Nanobody variants against a Patella glutathione transferase

The target is glutathione transferase from Patella.

Target sequence: MGKKYVYHYFNVKGRGETPRLLFAAAGVEYKDDRVEFSDWPKVKGTTPLGALPYLEVDGQKIPESVAIARYLANEFGLVGKSNLDKAKIDVLIDQMIATRESMVAIKYEKDEAKKAELMKKFNEEQIPKCFGYIEKTLSENSSGFLVGNQVTWGDLALIDLDGMLINFETSTNLDKFPKVVAHRKKVEALPRISTYLKNRPVTPF

Starting nanobody, numbered sequentially along the chain: QLQLVESGGGLVQAGGSMRLSCAASRNVSSYVTGWHRQAPGKQRELVAKIIGSRTGYADSVKGRFTISRDNTKNTVYLQMNSLKVEDTAVYYCAAFEFSELKFYWGQGTQVTVSS

Structure prediction before any mutation:
């Protein structure tokens, strides 16, 4: 029998969308348990770390969104072909995490002057660092994917991140990175991804 | 305590138009604001959202509904054109605050589309 997967996260994309994209890309069935924020106080005590997401694999609980994504990528063969490929993907994932955490810090900042300062540094320093590296990576790979000639979880994490930036009110202009723009269209056009995106709930973020 | 008050609902003939308003007690430009609806016996669904200059729509309303915001009045609007009987629902204004991971909801306004 195949493994039984139950994925627990809030009913948003947030930090929890890359695992859903992984299930879609692999065509693997799972229960997508979307917890409403109003139910969180009742659910929190049942979670491994007092947080979401967590994944159940035949009843075993795996917390931490990036650990879950890496686990699923390995299970589904979306990790490239060599240990070097995995390392190249991990470099990209680490840069995307740094970018996402900077964006989250901006969202939580209550001081408007500090928030404006963080937003400026984000768009002038973090975005060019991360997306400049991604743009170069894509320019050097004729396949249109980040690593190798097939989709990996790096590609899925990227469309999750750049989709979040498109929906996030910043001065961020991804049009400066035409390979990133083209990559998003390519990955979204993958049949199982396209079907998932068409059918997923519309959420605030 | 952000407060949201909907208005503009009522009865309308299929093919008609209606505009809903959501008055906020303070500026909501930094929130993801939007309109959700709940038809009888169905789950509440997000139909339109706005944050900054960006908008998003459910496929079922795309091309017929338009969300907009007037920051001088702290008001979010939903223009609904080419209404169908299946658009009948209670429409709720909502705002999401990222710093608290919290939704603020209005009380809802009934929209009834008759054939």

All structures and outcomes described here are computed predictions, and none has been measured in an experiment.

The first step is V32→W in the binder's CDR1, where valine rests against the target's P204. The replacement is predicted to impair binding. No reliable bound arrangement emerges for the variant, so there are no new contacts to read, though tryptophan may simply be too large for the space. The starting design remains the template, the best design so far and the basis for the next step.

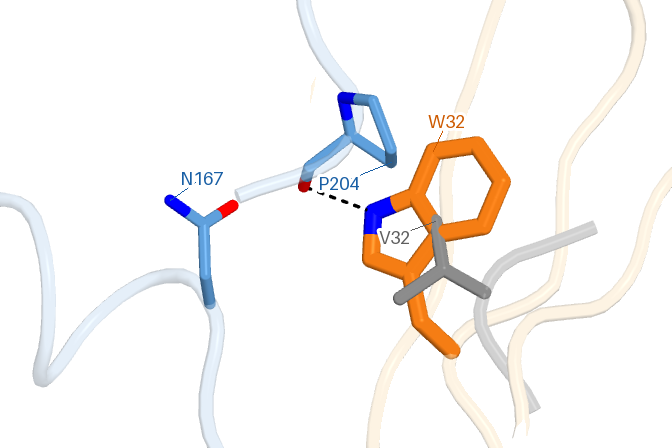
V32→W beside target N167 and P204, with the old side chain in gray, the new one in orange and target residues in blue. Each close-up shows one of several predicted models, with close polar atoms joined by dashes; only those that persist from model to model count as bonds in the text.

Next comes R54→K in CDR2. The arginine lies against target I166 and N167 and hydrogen-bonds to the I166 backbone. The predicted effect is positive, and K54 enters the template. Lysine only grazes target I166, N167 and E169, and binder S99 loses its contact with target Y108. The positive charge is kept on a smaller group, but the contacts do not explain the gain.

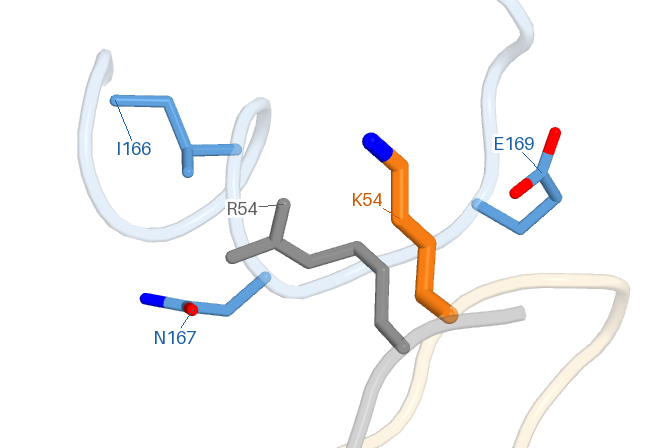
R54→K with target I166, N167 and E169.

In CDR3, F103→Y adds a hydroxyl to a ring that touches target F37 and P204. This is predicted to improve binding greatly, so the template now carries both K54 and Y103. Tyrosine keeps P204 but leaves F37. Binder F96 gains target P204, binder L101 gains target F205, and binder K49 trades its packing and hydrogen bond at P204 for contact with target V202. The benefit may come from this resettling of neighbors along the target's C-terminal tail.

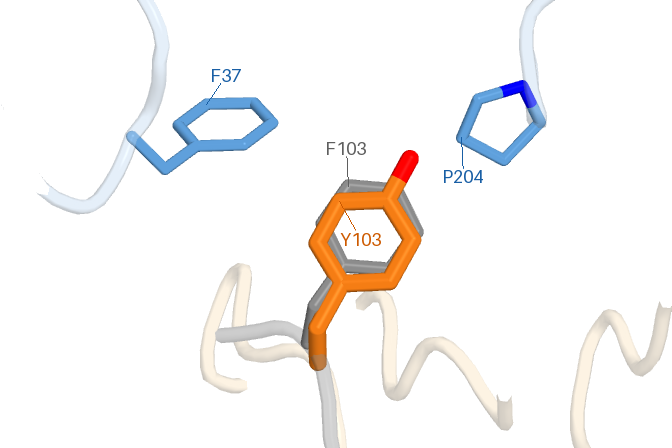
F103→Y with target F37 and P204.

F96→L changes a CDR3 residue that contacts target F37, P204 and F205. The predicted effect is strongly negative, and F96 stays. Leucine reaches the same partners, while nearby contacts shift, with binder K49 returning to P204 and binder Y103 meeting F37. A smaller, nonaromatic side chain probably fills the space among these rings less well.

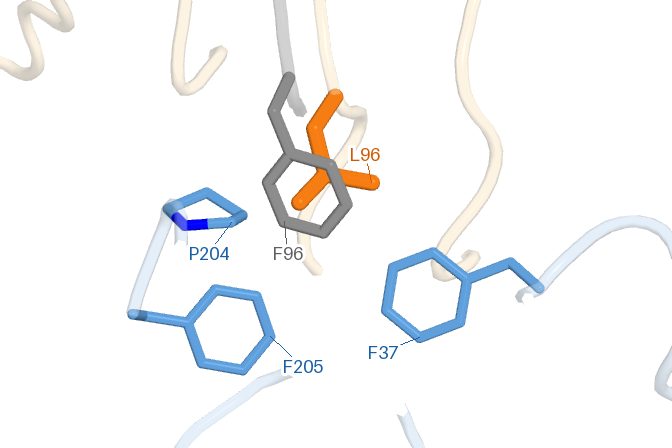
F96→L among target F37, P204 and F205.

Back in CDR2, I51→K puts a positive charge where isoleucine leans on target E169. Predicted binding is essentially unchanged, and the template keeps I51. Lysine retains the contact and adds a salt bridge to E169, while binder F98 loses target V104. The bridge may only repay the cost of taking water away from the charges.

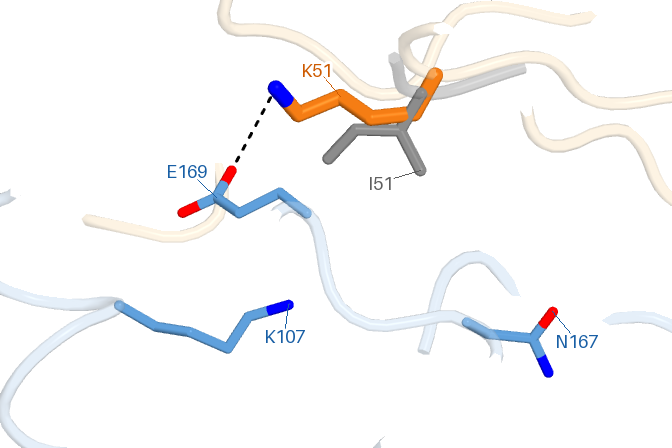
I51→K with target K107, N167 and E169.

K54→I replaces a lysine that, in the current template, hydrogen-bonds to the backbone of target I166. The replacement is predicted to impair binding and is dropped. Isoleucine cannot make that bond and sits against target E169 instead. Binder G52 gains a backbone hydrogen bond to E169, and binder F98 loses target V104. The site seems to suit a charged hydrogen-bond donor, with lysine fitting better than arginine.

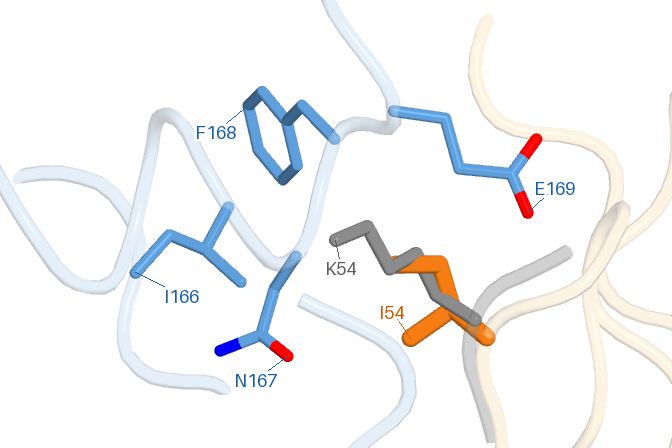
K54→I with target I166, N167, F168 and E169.

With I51→R, arginine takes the place of the isoleucine next to target E169. Here the predicted effect is negative, so I51 remains. As with lysine, a salt bridge to E169 forms and binder F98 loses target V104, but arginine also comes close to target K115. Repulsion between those positive charges could explain why it fares worse than lysine.

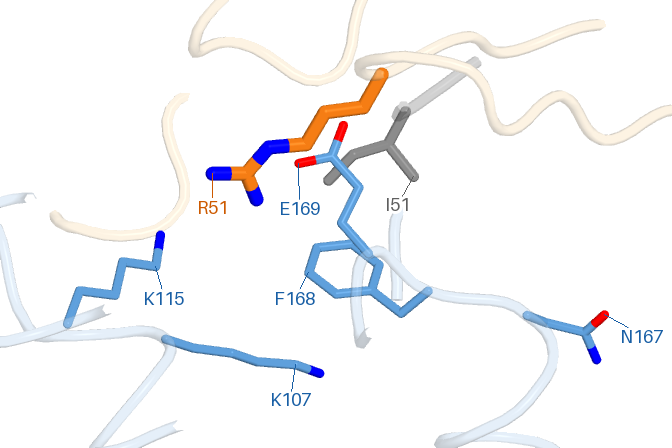
I51→R with target K107, K115, N167, F168 and E169.

Y103→I exchanges the CDR3 ring on target P204 for a branched aliphatic side chain. It is predicted to impair binding severely, and the template is unchanged. The variant cannot be placed on the target with confidence, so a need for the ring is only an inference.

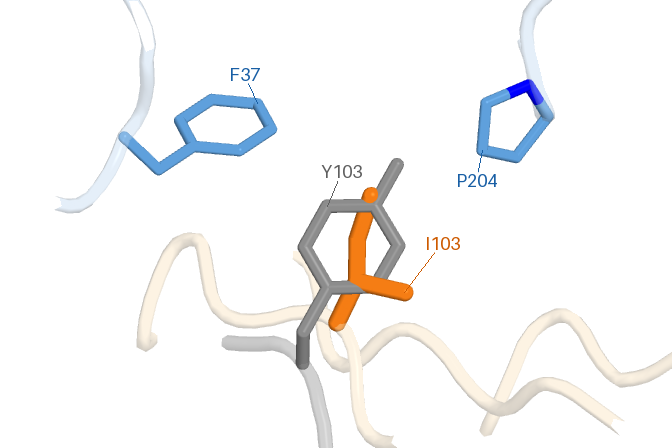
Y103→I with target F37 and P204.

Y103→L puts a differently branched side chain at the same contact with target P204. Again the predicted effect is strongly negative, and Y103 stays. There is no dependable bound structure to inspect. Since tyrosine outperforms phenylalanine, isoleucine and leucine, hydrophobicity alone seems insufficient, and the hydroxyl-bearing ring probably matters.

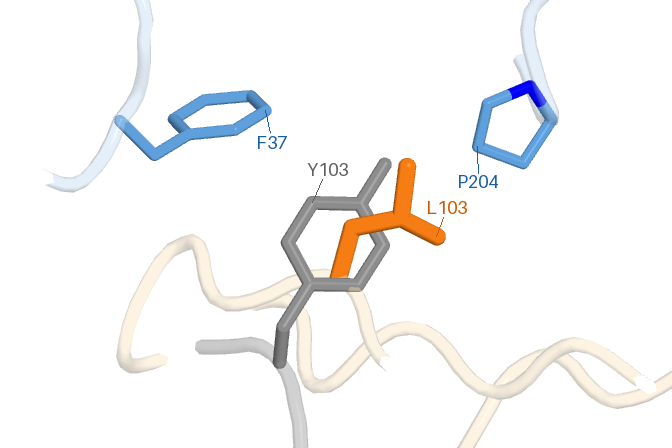
Y103→L with target F37 and P204.

A58→W enlarges a CDR2 residue that only brushes target V202. This step is predicted to impair binding and is not carried forward. Tryptophan settles against target P201 and V202, while binder F98 loses target V104. Its bulk may nudge the binder out of position, offsetting the added contact.

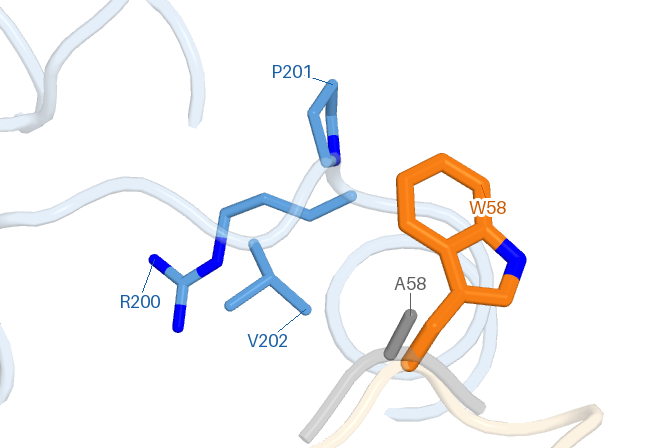
A58→W with target R200, P201 and V202.

Next door, Y57→I alters another binder residue in faint contact with target V202. The predicted effect is negative, and tyrosine is retained. Isoleucine is just as peripheral, and binder F98 again loses target V104. That loss also accompanies the neutral I51→K, so the contacts offer no clear explanation.

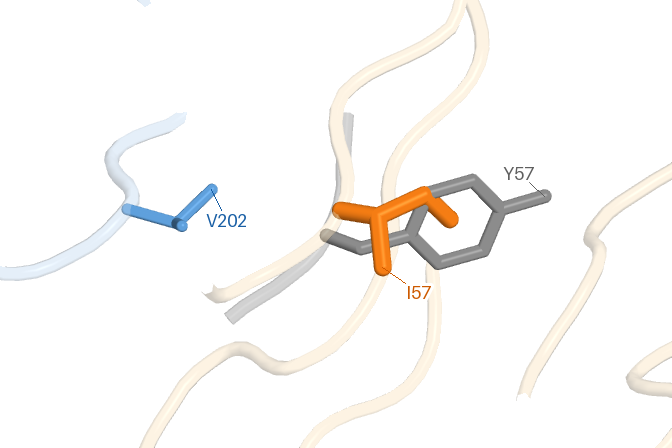
Y57→I beside target V202.

S99→Y places a large ring in CDR3, where the template's serine touches target Y108. The replacement is predicted to impair binding, leaving S99 in place. Tyrosine keeps Y108 and reaches target K110, while neighboring binder F98 parts from target V104. A small residue may let this loop sit more comfortably.

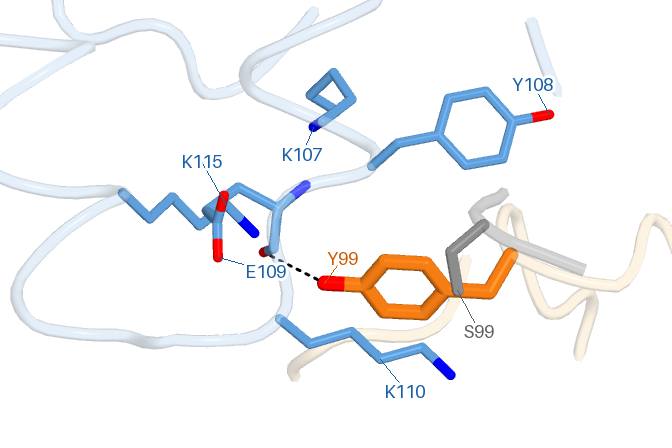
S99→Y with target K107, Y108, E109, K110 and K115.

F98→E introduces a negative charge where the binder's phenylalanine nestles among target V104, K107, Y108 and F205. The predicted effect is large and negative, and F98 is kept. Glutamate forms a salt bridge with K107 and still touches F205, but gives up V104 and Y108. An ion pair apparently cannot stand in for a ring in this largely hydrophobic patch.

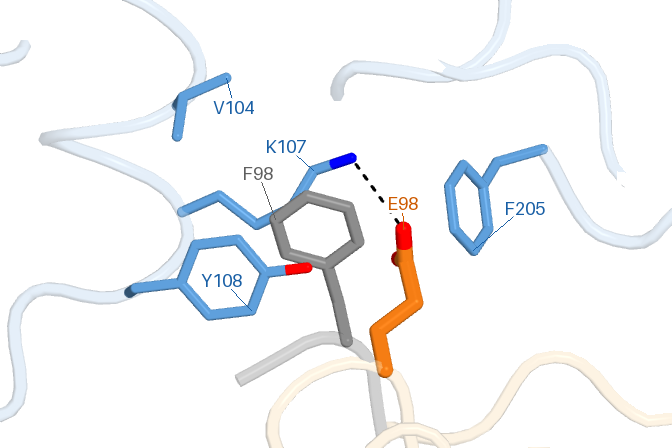
F98→E among target V104, K107, Y108 and F205.

V32→I adds a single carbon to the CDR1 side chain on target P204. This is predicted to impair binding, so valine stays. Isoleucine still meets P204, but binder L101 loses target F205, and binder K49 swaps target V202 for a hydrogen bond to the P204 backbone. Together with the tryptophan result, this suggests there is little spare room.

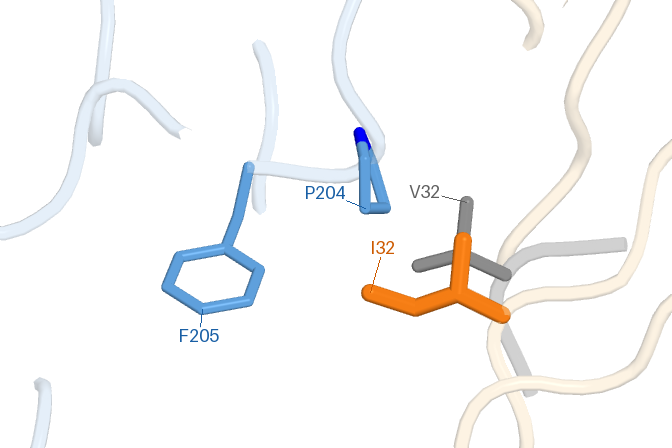
V32→I with target P204 and F205.

Y57→D puts a short acidic side chain in place of the CDR2 tyrosine that skims target V202. The predicted effect is negative, and the template holds. Aspartate also scarcely reaches V202, and binder K54 loses its hydrogen bond to target I166. As isoleucine fares poorly here too, tyrosine may help by supporting the shape of CDR2.

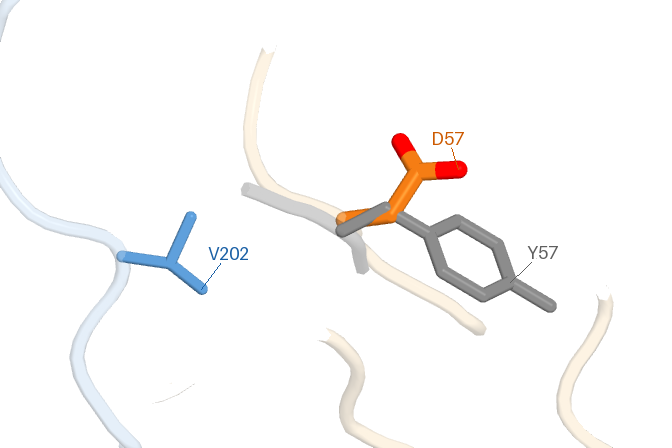
Y57→D beside target V202.

The best design overall carries R54→K and F103→Y. It is predicted to bind far better than the starting design, with moderate confidence in the modelled interface.

Final sequence: QLQLVESGGGLVQAGGSMRLSCAASRNVSSYVTGWHRQAPGKQRELVAKIIGSKTGYADSVKGRFTISRDNTKNTVYLQMNSLKVEDTAVYYCAAFEFSELKYYWGQGTQVTVSS

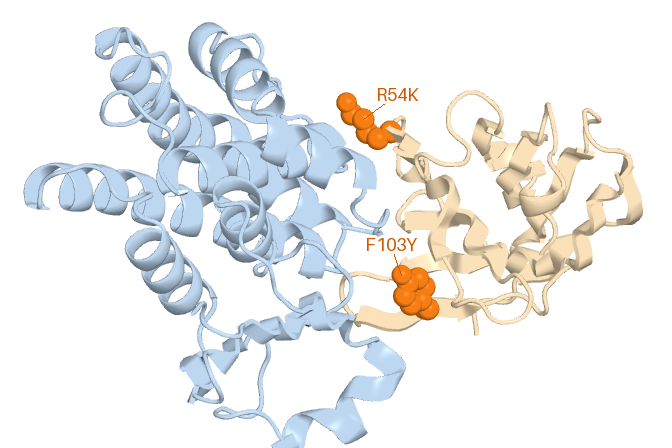
The whole final complex, with the target in pale blue, the binder in pale orange and the side chains from R54→K and F103→Y as orange spheres.

Against this target, the predictions favor an aromatic CDR3 covering the target's C-terminal tail and the nearby helical surfaces. That means phenylalanine at binder position 96 against target F37, P204 and F205, phenylalanine at 98 against target V104, K107, Y108 and F205, and tyrosine at 103 on target P204. Every replacement tried that removes one of these rings brings a large predicted loss. Around them, the predictions favor compact binder residues at V32, A58 and S99, tyrosine at 57, lysine at 54 near the target's I166 backbone, and isoleucine or lysine at 51 beside target E169.

Binder L46, K49 and L101 also contact the tail, while binder D59 meets target K198 and binder E100 forms a salt bridge with target K110, though no step tests these positions. The predictions argue against extra bulk at the compact positions, arginine at 51 near target K115, and trading aromatic packing for a salt bridge.